Mutations at the interface of a minibinder with a DUF2526 domain-containing protein

The starting design was a helical minibinder of 70 residues, modelled with its second and third helices lying against a helical surface of the target, a DUF2526 domain-containing protein.

Target sequence: MTHLSDVISRVDAAIAADVITHMNELLIELSDDAELTREDRYAQQQRLRIAIAHKGNHHREETEERREQLTRSGTII

Starting binder sequence: MSKAEMYRFVEETVERLKLIVSSPEEYEFLDGQHGAAEAVIEDDSLSDSQKMSQIMEIIRNFLKFKAENQ

The two are predicted to dock like this:
């Protein structure tokens, strides 16, 4: 099992879990990884950054839909 | 720092980052980072210190994305 394949597996798992803090923590951890080549490290970090952006976009869409529902219904809860 | 103060910080920071956006791709990425920061603010399992650390990393994500796409 290569170190790169282990890192890819961890990145795949973090993206599948879709938890922003977990993806950010792995990003930070990878910044200190001395075994990956620069190109491999950047590629895996970019995967995480893009996934975080996708999650953020969905969060904003969900929040806007919820505000519209509350405004239309006039219901507080 | 209150949630209201964190939202204001994020809004002001994103507005400043918009000044250096150089492509539609960067704009959409920044928009995603904005939403990610808001999700962190609302995560009550995190302490205020943890939230701010995550928000600062989210801001850095935009800068790193931009640098790697140059």
């Amino acid at each position: 099992m290569t170190h790169l394949s282990d890192v890819i597996s961890r990145v795949d798992a973090a993206i599948a879990a879709d938890v922003i803090t977990h993806m950010n923590e792995l990003l930070i951890e990878l910044s200190d990884d001395a075994e990956l080549t620069r190109e491999d490290r950047y590629a895996q970090q970019q995967r995480l950054r893009i996934a975080i952006a996708h999650k953020g976009n969905h969060h904003r869409e969900e929040t806007e839909e919820r505000r519209e529902q509350l405004t239309r219904s006039g219901t507080i809860i | 720092m209150s949630k209201a103060e964190m939202y204001r910080f994020v809004e002001e920071t994103v507005e400043r980052l918009k000044l250096i956006v150089s492509s539609p791709e960067e704009y959409e990425f920044l928009d995603g980072q904005h939403g990610a920061a808001e999700a962190v603010i609302e995560d009550d399992s995190l302490s205020d210190s943890q939230k701010m650390s995550q928000i600062m990393e989210i801001i850095r994500n935009f800068l790193k994305f931009k640098a790697e796409n140059q």

On binder helix 2, F29 rested on target R49 and A53, the G32 backbone hydrogen-bonded to target N57, D31 and H34 met target R60, and A39 lay against target H59. On helix 3, Q54, E57 and N61 gathered around target N24, while E68 formed a salt bridge with target R49. All structures and changes in binding were predicted, not measured. Each variant was compared with the reference, the best design up to that point.

When it came to A to T at position 36, I to L at position 58 and E to D at position 68, predicted binding worsened. On helix 2, T36 pressed closer to target I20 and I52 than alanine had and hydrogen-bonded to the target backbone at I52 and G56. On helix 3, L58 remained marginal, and the shorter D68 kept the bridge to target R49 but lost target Q46. The cost could not be assigned to any one mutation.

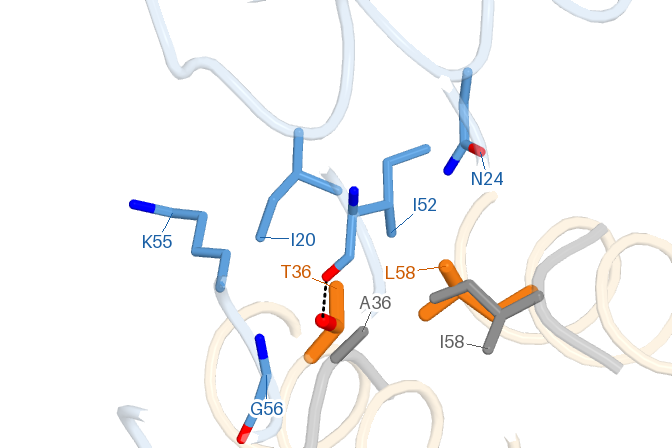
A to T at position 36 and I to L at position 58, with old side chains gray, new ones orange and target residues, including I20, N24, I52 and G56, blue. These views use one predicted model apiece and draw its polar contacts as dashes; the text counts only contacts that most of the models share.

For binding to the target, A to N at position 36 was predicted to be strongly detrimental. The alanine had only grazed target I20, I52 and G56, and the variant could not be placed reliably. A larger, polar amide may not have fitted so close to the target helix.

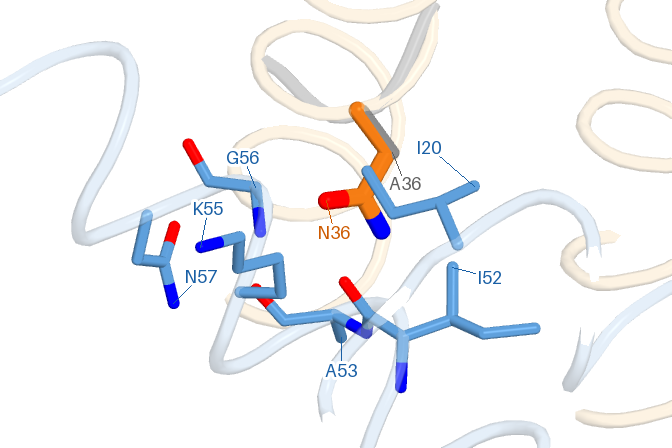
A to N at position 36, overlaid on the reference pose, near target I20, I52 and G56.

Bearing Q to R at position 33, the binder was predicted to bind less strongly. This helix 2 glutamine had skimmed target R49, I52 and A53, whereas arginine lay against I52 and hydrogen-bonded to the R49 backbone. Hydrogen bonds shifted elsewhere, with binder N61 switching from target N24 to R49, but the contacts did not clearly explain the loss.

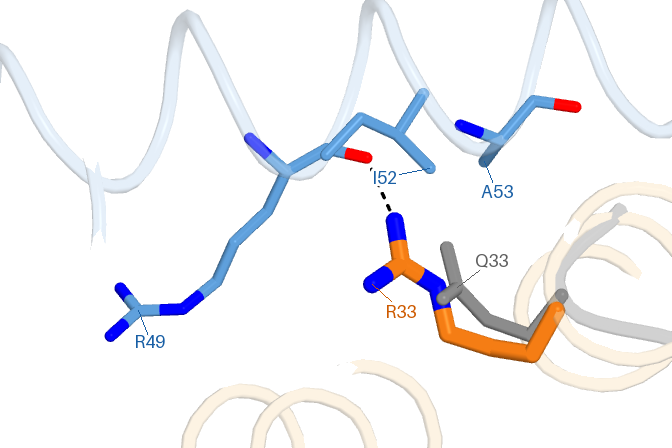
Q to R at position 33, with target R49, I52 and A53.

With G to T at position 35, predicted binding became far worse. The glycine, on helix 2, had sat lightly against target G56, H59 and R60, and no dependable arrangement emerged with threonine. The helices probably approached too closely there to admit a branched side chain.

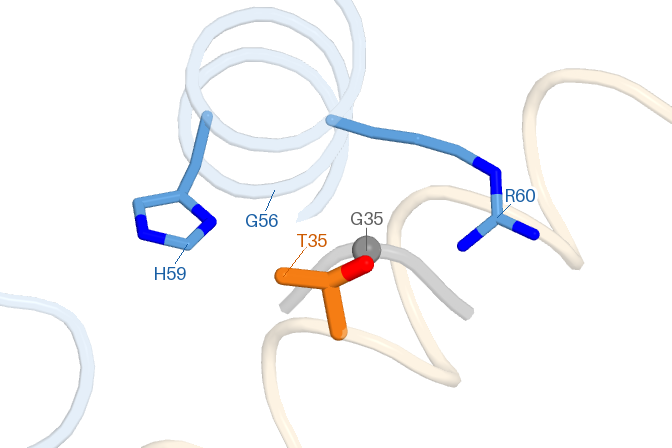
G to T at position 35, with target G56, H59 and R60.

The combination of P to E at position 24, H to Y at position 34 and A to Q at position 36 was highly detrimental to computed binding. Of these helix 2 residues, P24 had made no lasting target contact, H34 had leaned on target R60, and A36 had brushed the target. The variant's placement was uncertain. Crowding at position 36 was plausible given the asparagine result, although it was not isolated here.

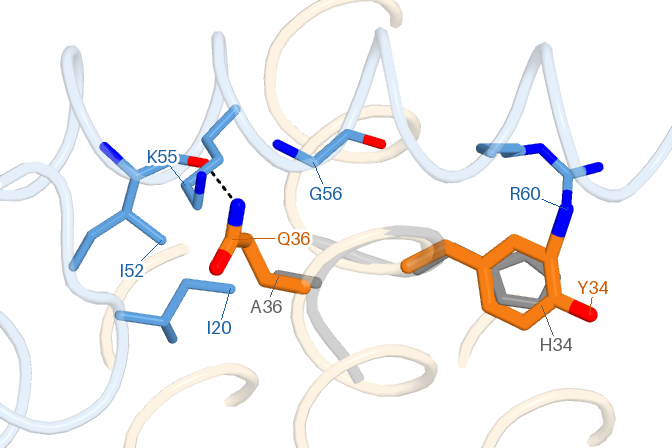
A to Q at position 36 and H to Y at position 34, with target I20, I52, G56 and R60.

Carrying A to R at position 36, the binder was expected to bind far less strongly. No reliable complex was obtained, so arginine's contacts were unknown. The space that held alanine's methyl group beside target I20 and I52 seemed ill suited to a long, charged side chain.

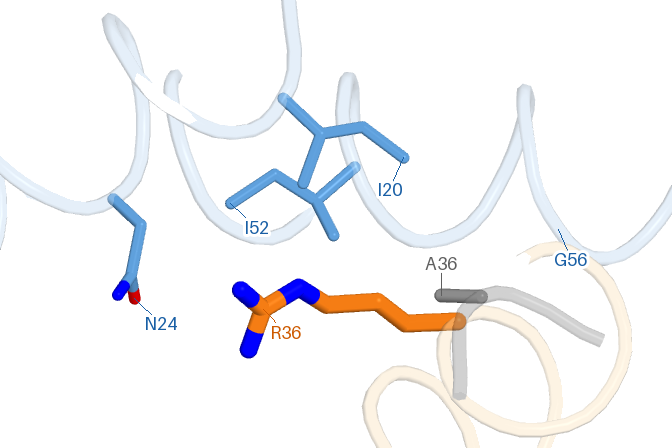
A to R at position 36, with target I20, N24, I52 and G56.

When G to L at position 35, V to M at position 40 and Q to S at position 54 were combined, predicted binding fell sharply. Binder V40 on helix 2 had just reached target I20, while Q54 had touched target T21 and hydrogen-bonded to target N24. The variant had no well-defined position on the target. Bulk at position 35 may again have been responsible, but the other mutations could have contributed.

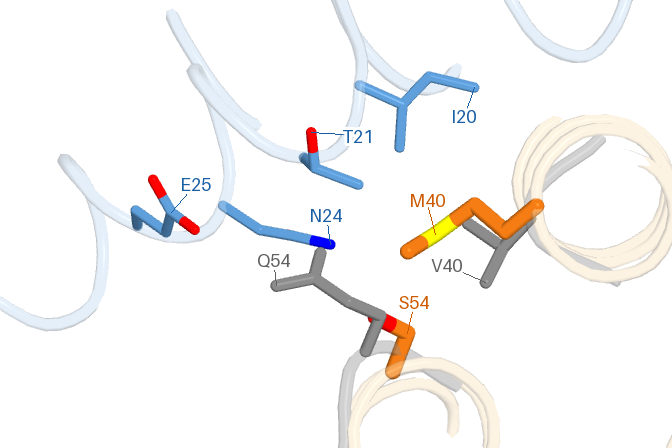
Q to S at position 54 and V to M at position 40, overlaid on the reference pose, with target I20, T21, N24 and E25.

For predicted binding, E to I at position 57 was beneficial. Both side chains lay against target N24 and I28 from helix 3, and binder Q33 gained a hydrogen bond to the target R49 backbone. Isoleucine probably offered the nonpolar I28 a better partner and avoided the cost of partly burying a charge. This variant replaced the starting design as the reference.

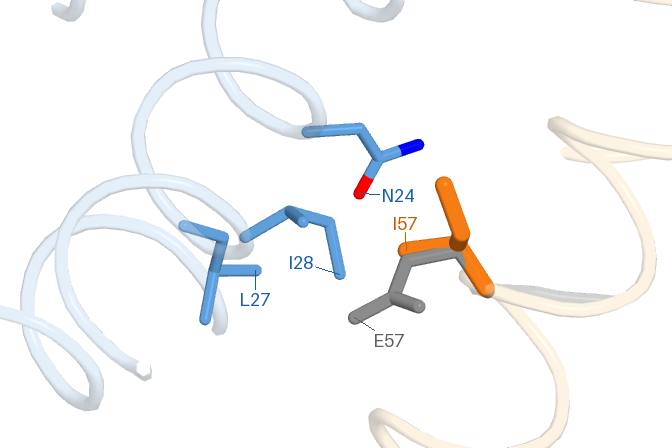
E to I at position 57, with target N24, L27 and I28.

Bearing E to N at position 68, the binder had about the same predicted affinity. Glutamate had contacted target Y42 and Q46 and paired with target R49, whereas asparagine touched and hydrogen-bonded to Q46. The salt bridge near the end of helix 3 therefore appeared dispensable. The reference was retained.

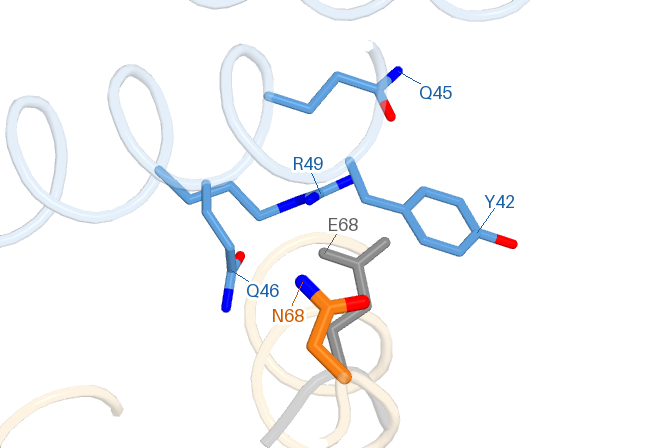
E to N at position 68, with target Y42, Q46 and R49.

With L to M at position 46, F to L at position 65 and E to L at position 68, predicted binding stayed roughly where it was. Binder M46, in a loop, preserved the contact with target T21, and L65 on helix 3 remained as peripheral as the phenylalanine. L68 gave up the salt bridge but still lay against target Y42 and Q46. None of these mutations was carried forward.

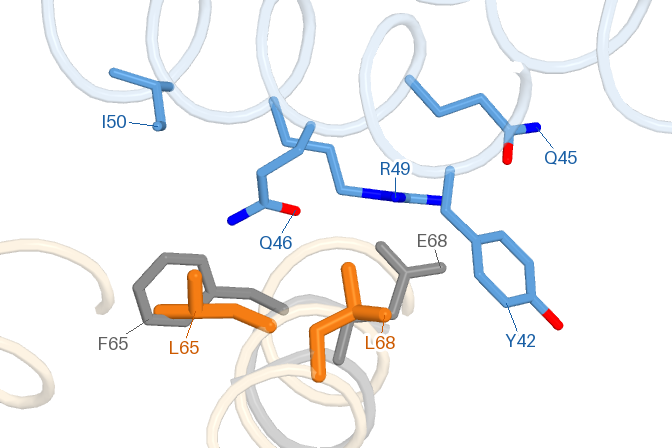
E to L at position 68 and F to L at position 65, with target Y42, Q46, R49 and I50.

Together, F to Y at position 29, Q to M at position 33 and A to I at position 39 were beneficial for predicted binding. On helix 2, Y29 kept target R49 but lost I50 and A53, and M33 gave up glutamine's hydrogen bond without finding a stable partner. Where alanine had met only target H59, I39 also reached target I20 and K55. Elsewhere, binder E38 gained a salt bridge with target R60, and binder K64 left target R49. The added nonpolar surface of I39 was a plausible source of the gain, although no variant tested it alone. All three mutations entered the new reference.

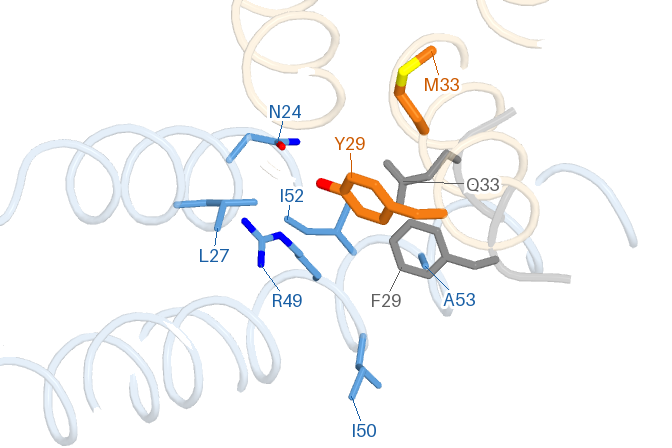
F to Y at position 29 and Q to M at position 33, with target R49, I50, I52 and A53.

Carrying L to S at position 46, N to Y at position 61 and E to Q at position 68, the binder was modelled to bind with essentially unchanged strength. In the current reference, N61 hydrogen-bonded to target N24 and the backbone of N24 and I28. Y61 bonded instead to target S31 and the L27 backbone, while staying against L27 and I28. S46 lost a faint contact with target T21, and Q68 exchanged salt bridges with target R41 and R49 for contact with Y42. Gains and losses may have cancelled, and the reference stood.

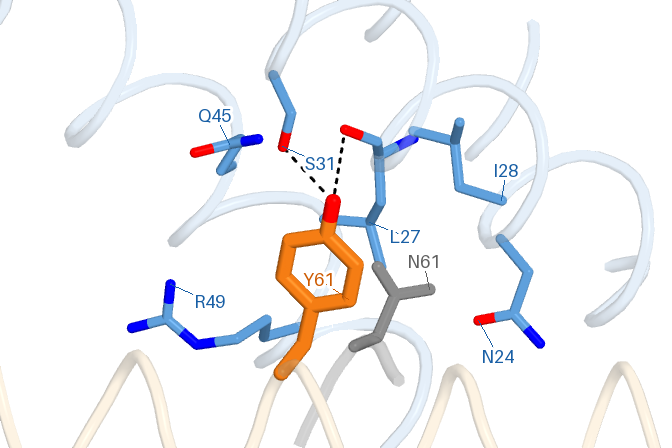
N to Y at position 61, with target N24, L27, I28 and S31.

When it came to the reversion Y to F at position 29, computed binding hardly moved. Phenylalanine kept target R49 and recovered I50 and A53, suggesting that either ring served and that the hydroxyl had contributed little to the earlier gain. The reference kept Y29.

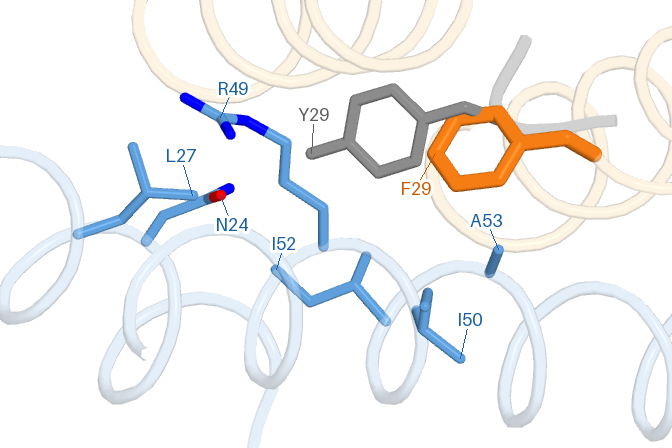
Y to F at position 29, with target R49, I50 and A53.

For binding to the target, Q to K at position 54 was predicted to be detrimental. In the reference, glutamine lay against target T21 and E25 and hydrogen-bonded to E25. Lysine kept T21 and formed a salt bridge with E25, but the charge pair may not have made up for the fit of the neutral amide.

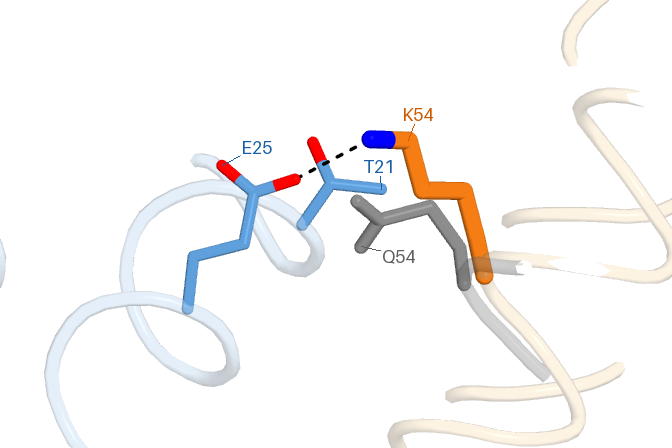
Q to K at position 54, with target T21 and E25.

Bearing H to Q at position 34, A to F at position 36 and E to L at position 68, the binder was predicted to bind much less strongly. Q34 still met target R60, and L68 traded its salt bridges for contact with target Y42. F36 extended beyond alanine's partner, target I20, to M23, I52 and K55. Since L68 had been tolerated in another combination, bulk at position 36 was the likeliest cause, despite the added contacts.

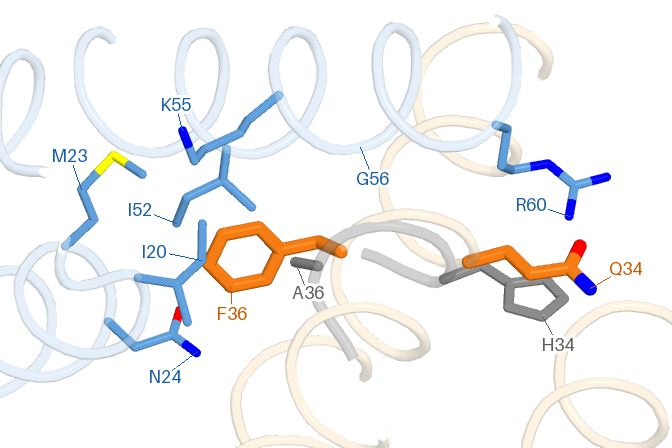
A to F at position 36 and H to Q at position 34, with target I20, M23, I52, K55 and R60.

With N to L at position 61, predicted binding weakened. Leucine retained target L27 but lost asparagine's contact with I28 and its hydrogen bonds to N24 and the target backbone. Because the two side chains are similar in size, the missing polar group was a reasonable explanation.

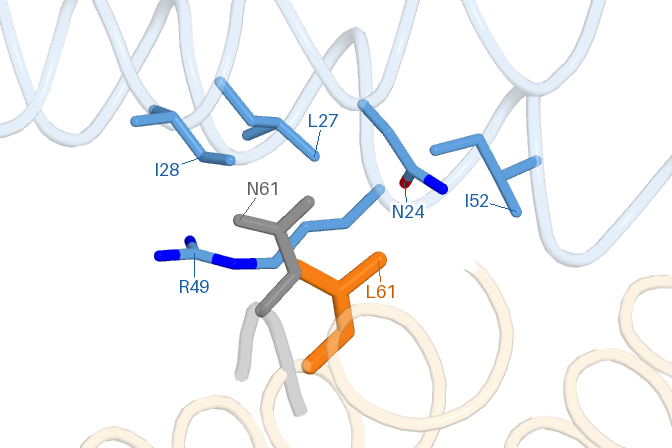
N to L at position 61, with target N24, L27 and I28.

For computed binding, Q to L at position 54 was severely detrimental. Leucine stayed against target T21 but no longer engaged target E25, and binder I57 lost its contact with target I28. The glutamine may have helped to seat this stretch of helix 3.

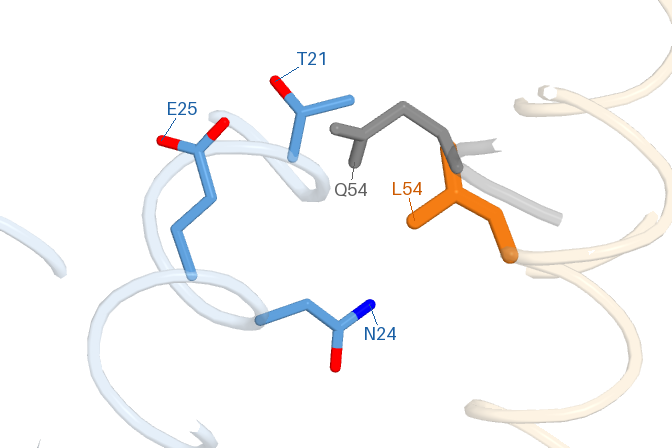
Q to L at position 54, with target T21, N24 and E25.

The best design overall carried F to Y at position 29, Q to M at position 33, A to I at position 39 and E to I at position 57. Its predicted binding was far better than that of the starting design, and its interface was modelled with confidence.

Final binder sequence: MSKAEMYRFVEETVERLKLIVSSPEEYEYLDGMHGAAEIVIEDDSLSDSQKMSQIMIIIRNFLKFKAENQ

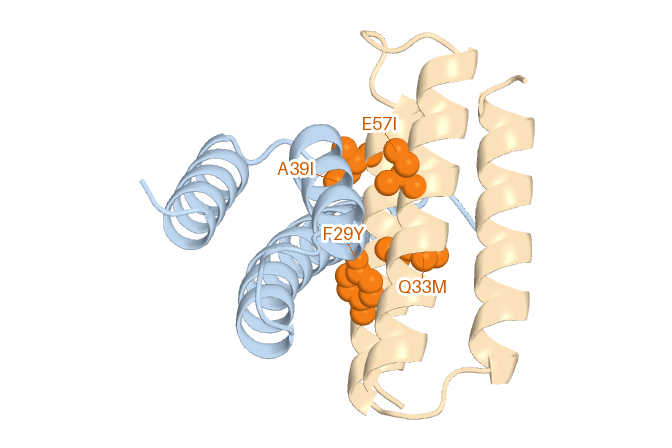
The final complex, with the target pale blue, the binder pale orange and side chains that differ from the start as orange spheres.

On binder helix 3, the predictions favored a nonpolar isoleucine at position 57 against target I28, flanked by side chains able to hydrogen-bond. Glutamine at position 54, beside target T21 and E25, was preferred to lysine and especially to leucine. Asparagine at position 61, beside target N24, was preferred to leucine, with tyrosine tolerated in combination. Positions 46 and 68 appeared permissive.

On binder helix 2, the predictions accepted either phenylalanine or tyrosine at position 29 against target R49. They favored isoleucine at position 39 against target I20, K55 and H59, although its effect was never separated from that of M33. Most consistently, they favored keeping glycine at position 35 and alanine at position 36, and avoiding larger side chains there: every variant that enlarged either had weaker predicted binding, even when it made new contacts.